# Reading an antibody interface on a HigA antidote protein

The target is a HigA-family addiction module antidote protein from Dyella. Its binding site is a mostly helical surface that mixes arginines with nonpolar side chains and short loops.

Target sequence: MCLIKLDPSMEFDAPEPLRSPGDVLLNDHLKARAMSLAWLARRTGISVSTLRQITRGERRINARFAMRLACVMDPTPAYWLTLQARYDLATLESWSHVRRHPE

The binder is an antibody Fv with a heavy chain (HC) and a light chain (LC).

Starting sequences: VH: QVQLVQSGAEVKKPGSSVKVSCKASGGTSDIYFISWVRQAPGQGLEYLGEVDHSGGYTNYNKKFKGRVTITADKSTSTAYMELSSLRSEDTAVYYCARLDIPEEPSEPELEYWGQGTMVTVSS VL: DVVMTQSPLSLPVTLGQPASISCRSSQSLLYPFVQNLFNWFQQRPGQSPRRLIYKVSTRASGVPDRFSGSGSGTDFTLKISRVEAEDVGVYYCMQEHIITATFGQGTKLEIK

Computed backbone of the complex, before any changes:
């Protein structure tokens, strides 16, 4: 999302909450394809504990993780990095999630 | 020190189904897979599929996808493999194997095998 | 599916001599940034299989250091530096990097 849309005075429809990249990984890719988190760990070399942190939204998907994910599943590294960037911006925007209604 | 004990040998008629159990005892890993592999007499190993510790993830060899169902029961630490529409070609020893996944990739992966279950399909 | 082709299929060896088993995959197993899940298994007569080598070259727990694995891409090798009597059995390569794990046909190692 463009930084221009971070105007805290804009009301608008508040954007729907963005999902963490890890939530997308878990629910849209792993579960949808019946892939195990443990199998992903073995294939990517990303530890199980790190993948748990990612899926719980406690850890970012960096470029190295994005490259490793792209080697074992269809989405590209750019896909993951874009999700992370959007999530980071939405997290900044979460301070403006409170609806302001002109009245 | 995980031990895997499989159910006993079975003799089945063509067209029927068989369900082999694999009960684990011992072990401390929270993350593991149970895989099923078979071996026809005098033949090599053939992968059937697997289930993870939760029972929610399964993966099947597409050769058997329509006939194989693999499940896990967490409360009894037992995994099951069911093969339906049995044919004489399904006569084999069926093995379960458990692979414990370490928290860190630098730690060793530990693998344990059941004793095997002979399934004989004869008319 | 990835086809794993072993050579030789029968390997008679004199005790104390080295042995070498080759395995070729129908697809490259070489990927940057990820683990190569290539394995070697041993099945002694009358026993369940056991894993000897995983991730191409890592010996499983309890496997003697006379066993070593190597290779990349499509070509992989299991070596036994000095064959002992307990090494008799059938050896299988197996890949699980590509979804749906596949085994080679097996190599029967016998003592002359």
């Amino acid at each position: 999302m463009c930084l221009i849309k971070l105007d805290p005075s804009m009301e608008f429809d508040a954007p729907e909450p963005l999902r963490s990249p890890g939530d997308v990984l878990l629910n849209d890719h792993l579960k949808a394809r019946a892939m195990s988190l443990a199998w992903l760990a073995r294939r990517t070399g990303i530890s199980v504990s790190t993948l748990r942190q990612i899926t719980r939204g406690e850890r970012r998907i960096n470029a190295r993780f994005a490259m490793r994910l792209a080697c074992v599943m269809d989405p590209t590294p750019a896909y993951w990095l874009t999700l992370q960037a959007r999530y980071d911006l939405a997290t900044l925007e979460s301070w403006s999630h409170v609806r302001r209604h002109p009245e | 020190q995980v031990q895997l004990v499989q159910s006993g040998a079975e003799v089945k008629k063509p067209g029927s189904s068989v369900k082999v159990s694999c009960k684990a005892s011992g072990g401390t890993s929270d993350i593991y897979f149970i895989s099923w592999v078979r071996q026809a007499p005098g033949q090599g190993l053939e992968y059937l599929g697997e289930v993870d510790h939760s029972g929610g993830y399964t993966n099947y060899n597409k050769k058997f996808k329509g006939r194989v169902t693999i499940t896990a029961d967490k409360s009894t630490s037992t995994a099951y493999m069911e093969l339906s529409s049995l044919r004489s070609e399904d006569t084999a020893v069926y093995y379960c194997a458990r692979l414990d996944i370490p928290e860190e990739p630098s730690e060793p992966e530990l693998e344990y095998w059941g004793q095997g279950t002979m399934v004989t399909v004869s008319s | 599916d990835v086809v794993m082709t072993q050579s030789p299929l029968s390997l008679p060896v004199t005790l104390g001599q080295p042995a070498s088993i080759s395995c070729r995959s129908s697809q490259s197993l070489l990927y940057p940034f990820v683990q190569n899940l290539f394995n070697w298994f041993q099945q002694r007569p009358g026993q369940s299989p056991r894993r000897l080598i995983y991730k191409v070259s890592t010996r499983a727990s309890g496997v003697p250091d006379r066993f070593s694995g190597s290779g990349s891409g499509t070509d992989f090798t299991l070596k036994i530096s000095r064959v002992e009597a307990e090494d008799v059995g059938v050896y299988y390569c197996m890949q699980e990097h590509i979804i749906t794990a596949t085994f080679g046909q097996g190599t029967k190692l016998e003592i002359k």

All structures and outcomes here come from computation, not experiment. Numbering is sequential along each chain. Binder residues carry HC or LC, and unprefixed residues belong to the target. Each candidate is made from, and compared with, the best design so far, called the reference.

## HC CDR2 and LC CDR1

The first candidate changes HC Glu50, which has no steady contact, to Asp, and HC Tyr57, which rests on Trp39, to Asn. Introducing the pair lowers predicted affinity. HC Asp50 stays unengaged and HC Asn57 meets Ser36 instead, so lost aromatic packing may contribute.

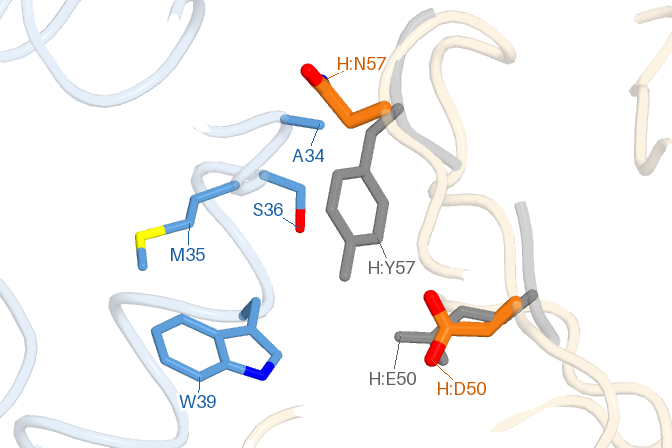
HC Tyr57 to Asn and HC Glu50 to Asp, with old side chains gray, new ones orange, and target residues, including Ser36 and Trp39, blue. Dashes in these pictures mark polar contacts in a single prediction; the text goes by what most predictions agree on, which may be fewer bonds.

Next, HC Tyr57 to Leu accompanies LC Val34 to Ile, where the valine touches Arg43, Thr44, Arg68 and Cys71. Predicted binding is on par with the reference, which stays. HC Leu57 lies along Ala34, Met35 and Ser36, perhaps offsetting the narrower reach of LC Ile34, which keeps only Arg43 and Cys71.

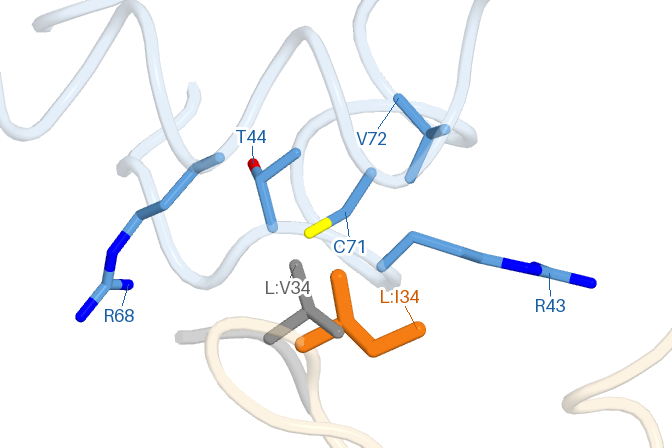
LC Val34 to Ile beside Arg43, Thr44, Arg68 and Cys71.

LC Val34 to Ile returns with LC Gln35 to Lys. The glutamine touches Gly45 and shares a backbone hydrogen bond with Arg43. The modelled interaction persists essentially unaltered, and neither substitution is kept. LC Lys35 has no stable contact, suggesting that the glutamine's contribution is dispensable here.

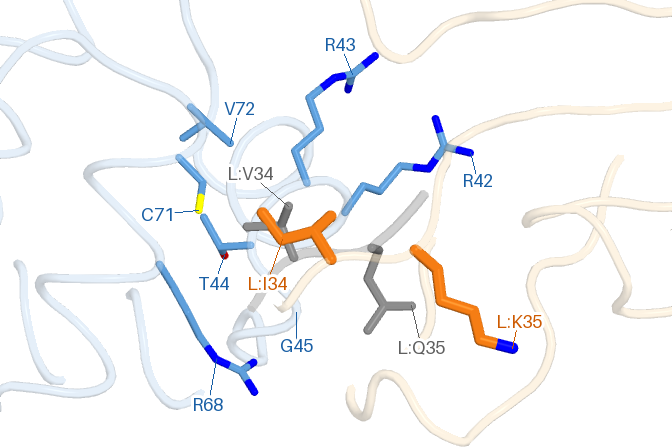
LC Val34 to Ile and LC Gln35 to Lys near Arg43, Gly45 and Cys71.

LC Val34 to Leu now joins HC Glu104 to Asp, where the glutamate only grazes Ser49. Introducing both raises predicted affinity, making this the reference. LC Leu34 exchanges Arg68 for Val72, while HC Asp104 has no steady partner. Leucine plausibly fits this nonpolar patch better, though its effect is not isolated.

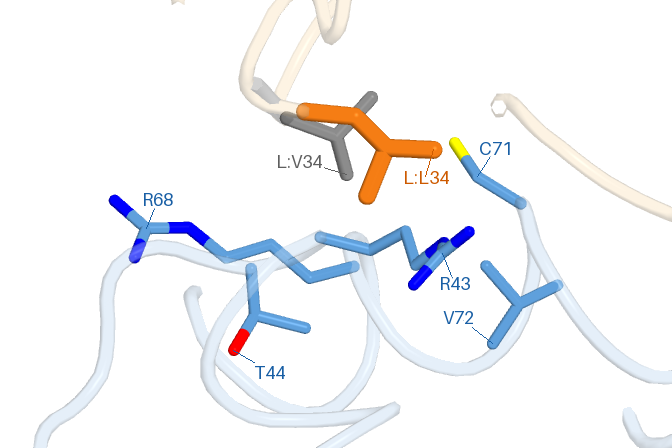
LC Val34 to Leu beside Thr44, Cys71 and Val72.

The next pair is HC Phe33 to Leu and HC Tyr57 to Arg. The phenylalanine covers Ala38 and Trp39, and in this reference the tyrosine spans Ala34 through Ser36. Predicted binding is worse. HC Leu33 loses Trp39 and HC Arg57 loses Ala34, consistent with poorer surface coverage without the rings.

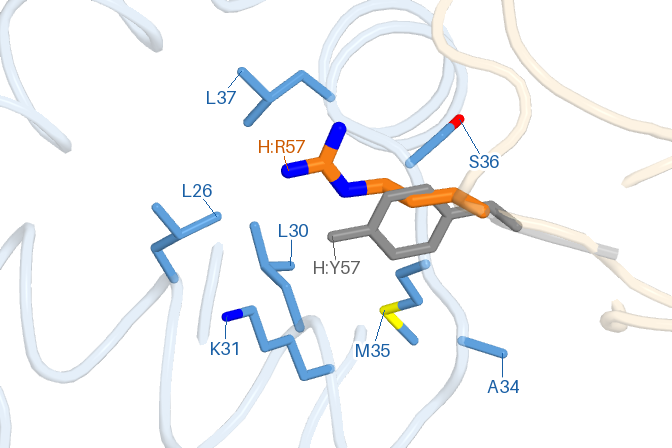
HC Tyr57 to Arg near Ala34, Met35 and Ser36.

## The light chain and the target's arginines

LC Leu37, which leans on Arg42 and Arg43, changes to Gln, and LC His97, whose backbone bonds to Arg43, changes to Asp. The computed interaction is about as strong as before, so the reference stands. LC Gln37 hydrogen-bonds to the Arg42 backbone, while LC Asp97 hardly reaches Arg43. New salt bridges from HC Glu50 to both arginines may balance the losses.

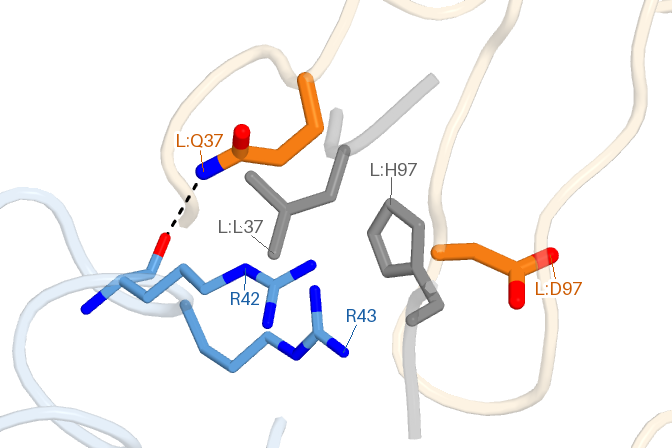
LC Leu37 to Gln and LC His97 to Asp beside Arg42 and Arg43.

LC Leu34 to Phe comes with LC Ile98 to Val. The leucine touches Arg43, Thr44, Cys71 and Val72, and the isoleucine brushes Trp39 and Val72. These substitutions lower predicted affinity. LC Phe34 loses Thr44 and LC Val98 makes no lasting contact, so either an ill-fitting ring or the shortened side chain could be responsible.

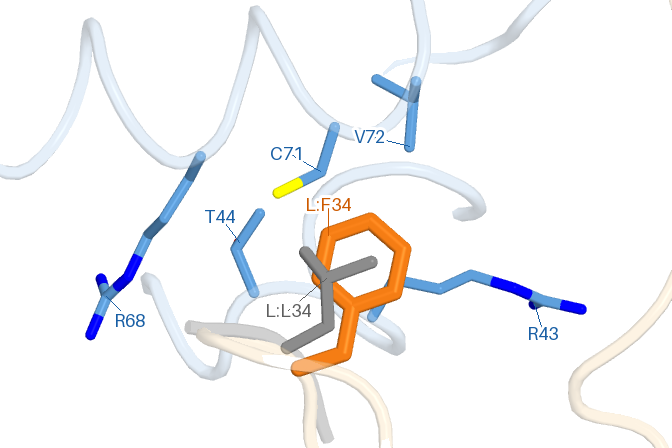
LC Leu34 to Phe near Thr44, Cys71 and Val72.

LC Glu96 forms a salt bridge with Arg42 and bonds through its backbone to Arg43. After LC Glu96 to Arg alone, predicted binding is worse than the reference's. The new arginine still touches Arg42, but probably replaces attraction with repulsion between like charges.

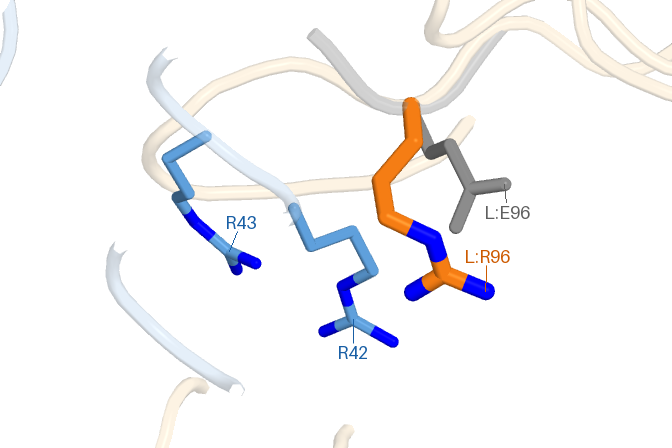
LC Glu96 to Arg beside Arg42 and Arg43, with the old binder overlaid on the new pose.

HC Tyr57 to Glu is paired with LC Phe33 to Asp. This phenylalanine lies against Met67, Arg68 and Cys71, its backbone bonded to Arg68. The modelled interaction weakens greatly. The pose shifts, with LC Asp33 meeting Arg64 and Phe65, and HC Glu57 touching Met35 and Trp39. The new salt bridge to Arg64 apparently cannot repay the lost packing.

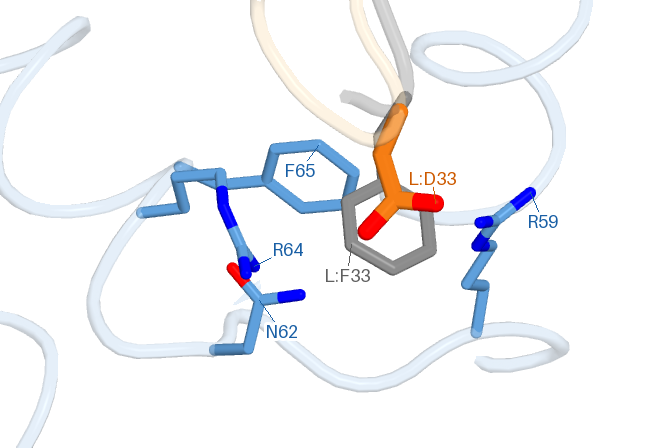
LC Phe33 to Asp near Arg64 and Phe65, with the old binder overlaid on the new pose.

## The heavy chain around Ala34 to Ala38

HC Ile31, currently against Val48, changes to Asn. This single substitution raises predicted affinity and is carried forward. HC Asn31 sits on Ala38, HC Glu50 forms salt bridges with Arg42 and Arg43, and HC Asp52 bonds to the Ser36 backbone. Although HC Glu109 loses Arg42, the benefit plausibly comes from this rearranged polar network.

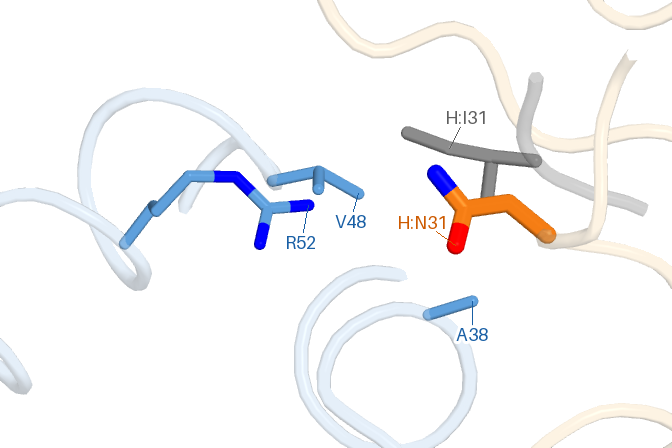
HC Ile31 to Asn with Ala38, Val48 and Arg52.

Next come HC Gly55 to Leu and HC Tyr57 to Thr. The glycine skims Ala34 through Ser36, while the tyrosine now touches Ala34, Met35 and Trp39 and shares a backbone bond with Ala34. Predicted binding is on par with the reference, which is retained. HC Thr57 holds only Ala34, but HC Leu55 settles against Ala34 through Ser36, possibly compensating.

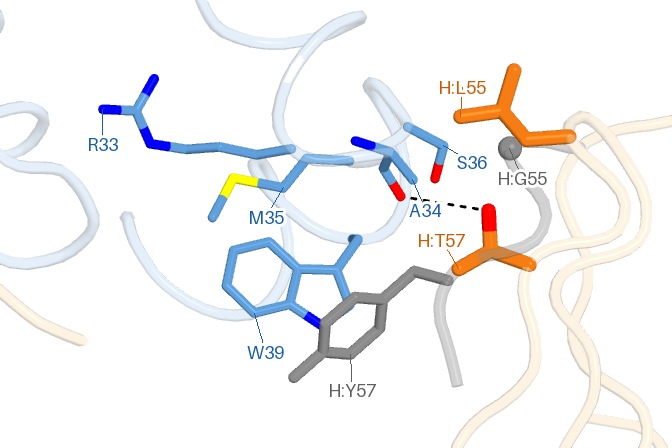
HC Tyr57 to Thr and HC Gly55 to Leu near Ala34, Met35, Ser36 and Trp39.

Once HC Gly55 to Tyr is introduced alone beside that same loop, the computed interaction weakens sharply. The ring touches only Ser36, and hydrogen bonds from HC Asp52 to Ser36 and HC Gly56 to Ala34 disappear. Since leucine is tolerated alongside HC Thr57, shape or crowding may matter more than losing glycine itself.

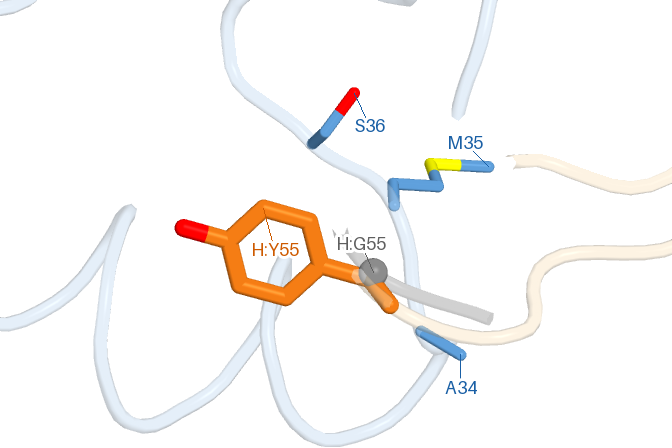
HC Gly55 to Tyr beside Ala34, Met35 and Ser36.

HC Ser54 to Phe and HC Gly55 to Asn replace two residues that lightly touch Ser36. Together they greatly lower predicted affinity. HC Phe54 reaches Arg52, HC Asn55 makes only glancing contact, and HC Glu50 loses both salt bridges, suggesting that the loop sits less favorably.

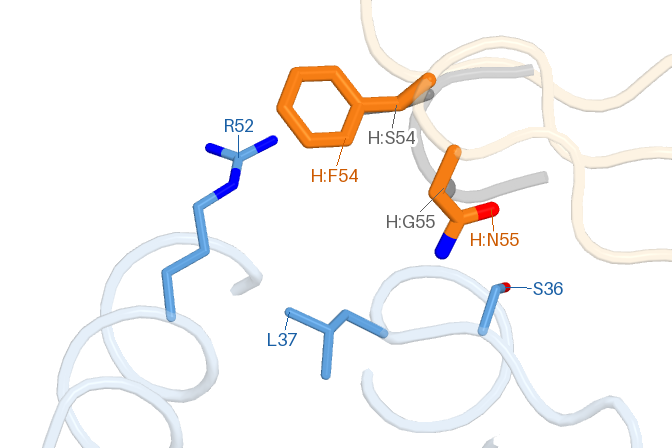
HC Gly55 to Asn and HC Ser54 to Phe near Ser36, Leu37 and Arg52, with the old binder overlaid on the new pose.

## HC CDR2 with the other heavy-chain loops

HC Ser54, at the edge of Ser36, changes to Glu, and the unengaged HC Asp104 returns to Glu. Predicted binding is better, and this candidate becomes the reference. HC Glu54 rests on Ser36, HC Glu104 hydrogen-bonds to Ser49, and HC Phe33 adds Arg42. Longer reach may help at either substituted position.

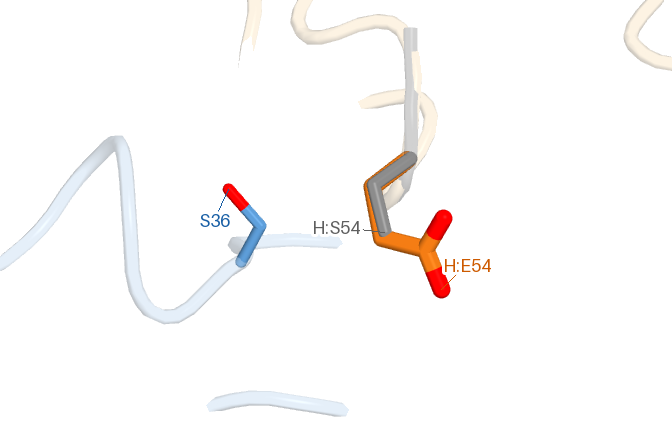
HC Ser54 to Glu beside Ser36.

HC Gly55 to Met comes with HC Pro102 to Val, replacing faint contacts with Ala34 through Ser36 and with Val48, respectively. The modelled interaction weakens. HC Met55 touches Ser36 and HC Val102 remains peripheral. HC Phe33 and HC Glu50 both release Arg42, so the cost may be indirect.

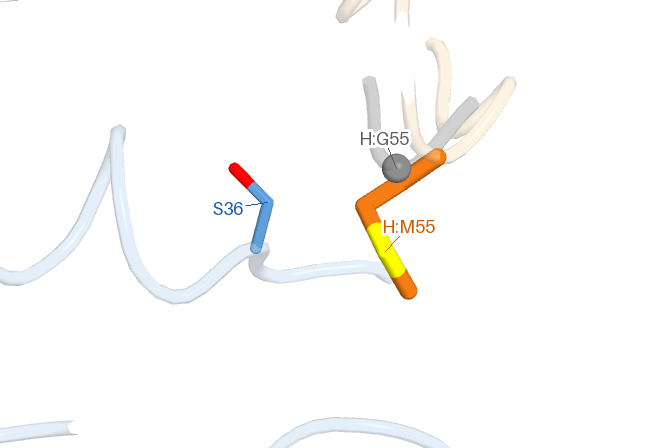
HC Gly55 to Met beside Ser36, with the old binder overlaid on the new pose.

HC Gly56, which shares a backbone hydrogen bond with Ala34, changes to Lys, alongside HC Pro102 to His. Introducing them lowers predicted affinity steeply. Neither new residue holds a steady contact. Glycine permits backbone angles that other residues disfavor, which may be what the Ala34 bond needs.

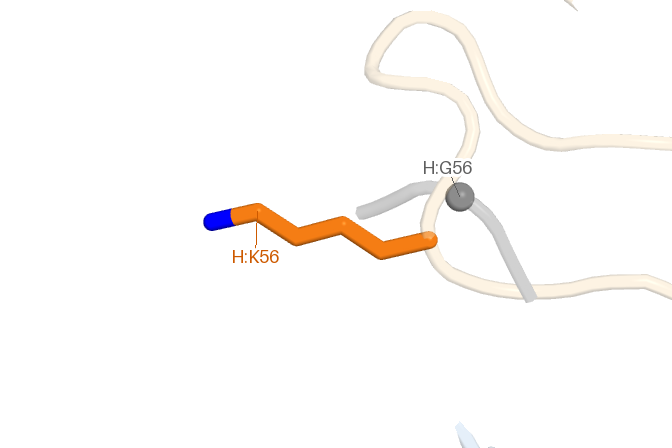
HC Gly56 to Lys, with the old binder overlaid on the new pose and no target residue near enough to draw.

HC Phe33 to Leu and HC Tyr57 to Arg recur on the current reference, where the first ring covers Ala38, Trp39 and Arg42, and the second Ala34, Met35 and Trp39. Predicted binding is far worse. HC Leu33 keeps only Trp39, and both HC Arg57 and HC Gly56 lose Ala34. The penalty may exceed the earlier one because more contacts now depend on these rings.

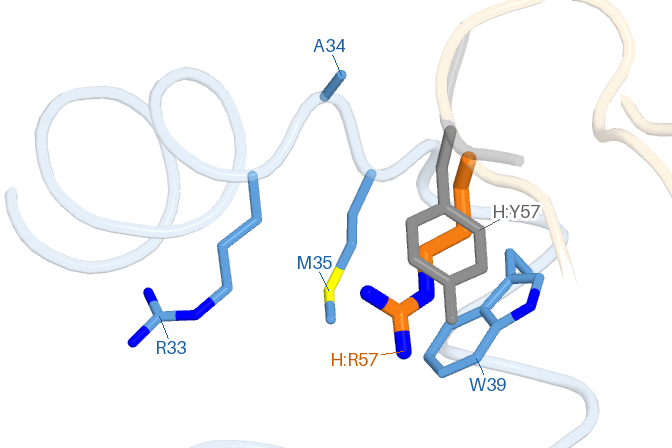
HC Tyr57 to Arg near Arg33, Ala34, Met35 and Trp39.

## The whole interface

The best design carries HC Ile31 to Asn, HC Ser54 to Glu and LC Val34 to Leu, with HC Glu104 as it is at the start. It is predicted to bind far better than the starting design, and its interface is modelled with confidence.

Final sequences: VH: QVQLVQSGAEVKKPGSSVKVSCKASGGTSDNYFISWVRQAPGQGLEYLGEVDHEGGYTNYNKKFKGRVTITADKSTSTAYMELSSLRSEDTAVYYCARLDIPEEPSEPELEYWGQGTMVTVSS VL: DVVMTQSPLSLPVTLGQPASISCRSSQSLLYPFLQNLFNWFQQRPGQSPRRLIYKVSTRASGVPDRFSGSGSGTDFTLKISRVEAEDVGVYYCMQEHIITATFGQGTKLEIK

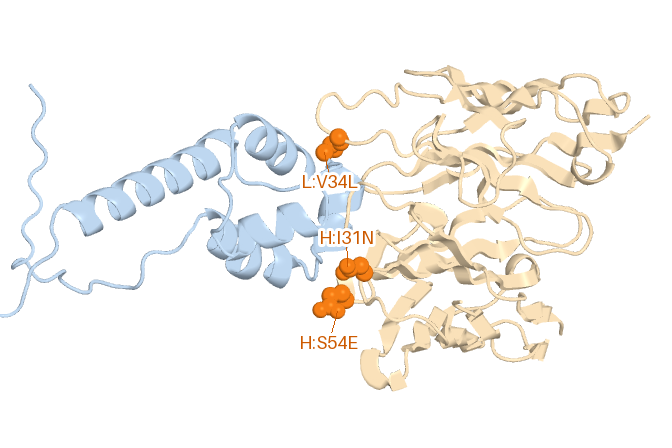
The final complex, with the target pale blue, the binder pale orange and side chains that differ from the start as orange spheres.

The predictions favor acidic side chains facing the target's arginines: LC Glu96 at Arg42, HC Glu50 at Arg42 and Arg43, and HC Glu103 at Arg52, though the last is never varied. Around these they favor nonpolar packing, with HC Phe33 on Ala38 and Trp39, LC Phe33 on Met67 and Cys71, and LC Leu34 reaching Val72. HC Tyr57 suits the Ala34 loop, although leucine and threonine are tolerated in particular pairings. Small, polar HC Asn31 is preferred to isoleucine, and HC Glu54 and HC Glu104 are favored together.

The same predictions argue against a positive charge replacing LC Glu96 or a tyrosine replacing HC Gly55. With less certainty, because the substitutions come in pairs, they also favor keeping both position 33 phenylalanines and leaving HC Gly56 free to bond with the target's backbone.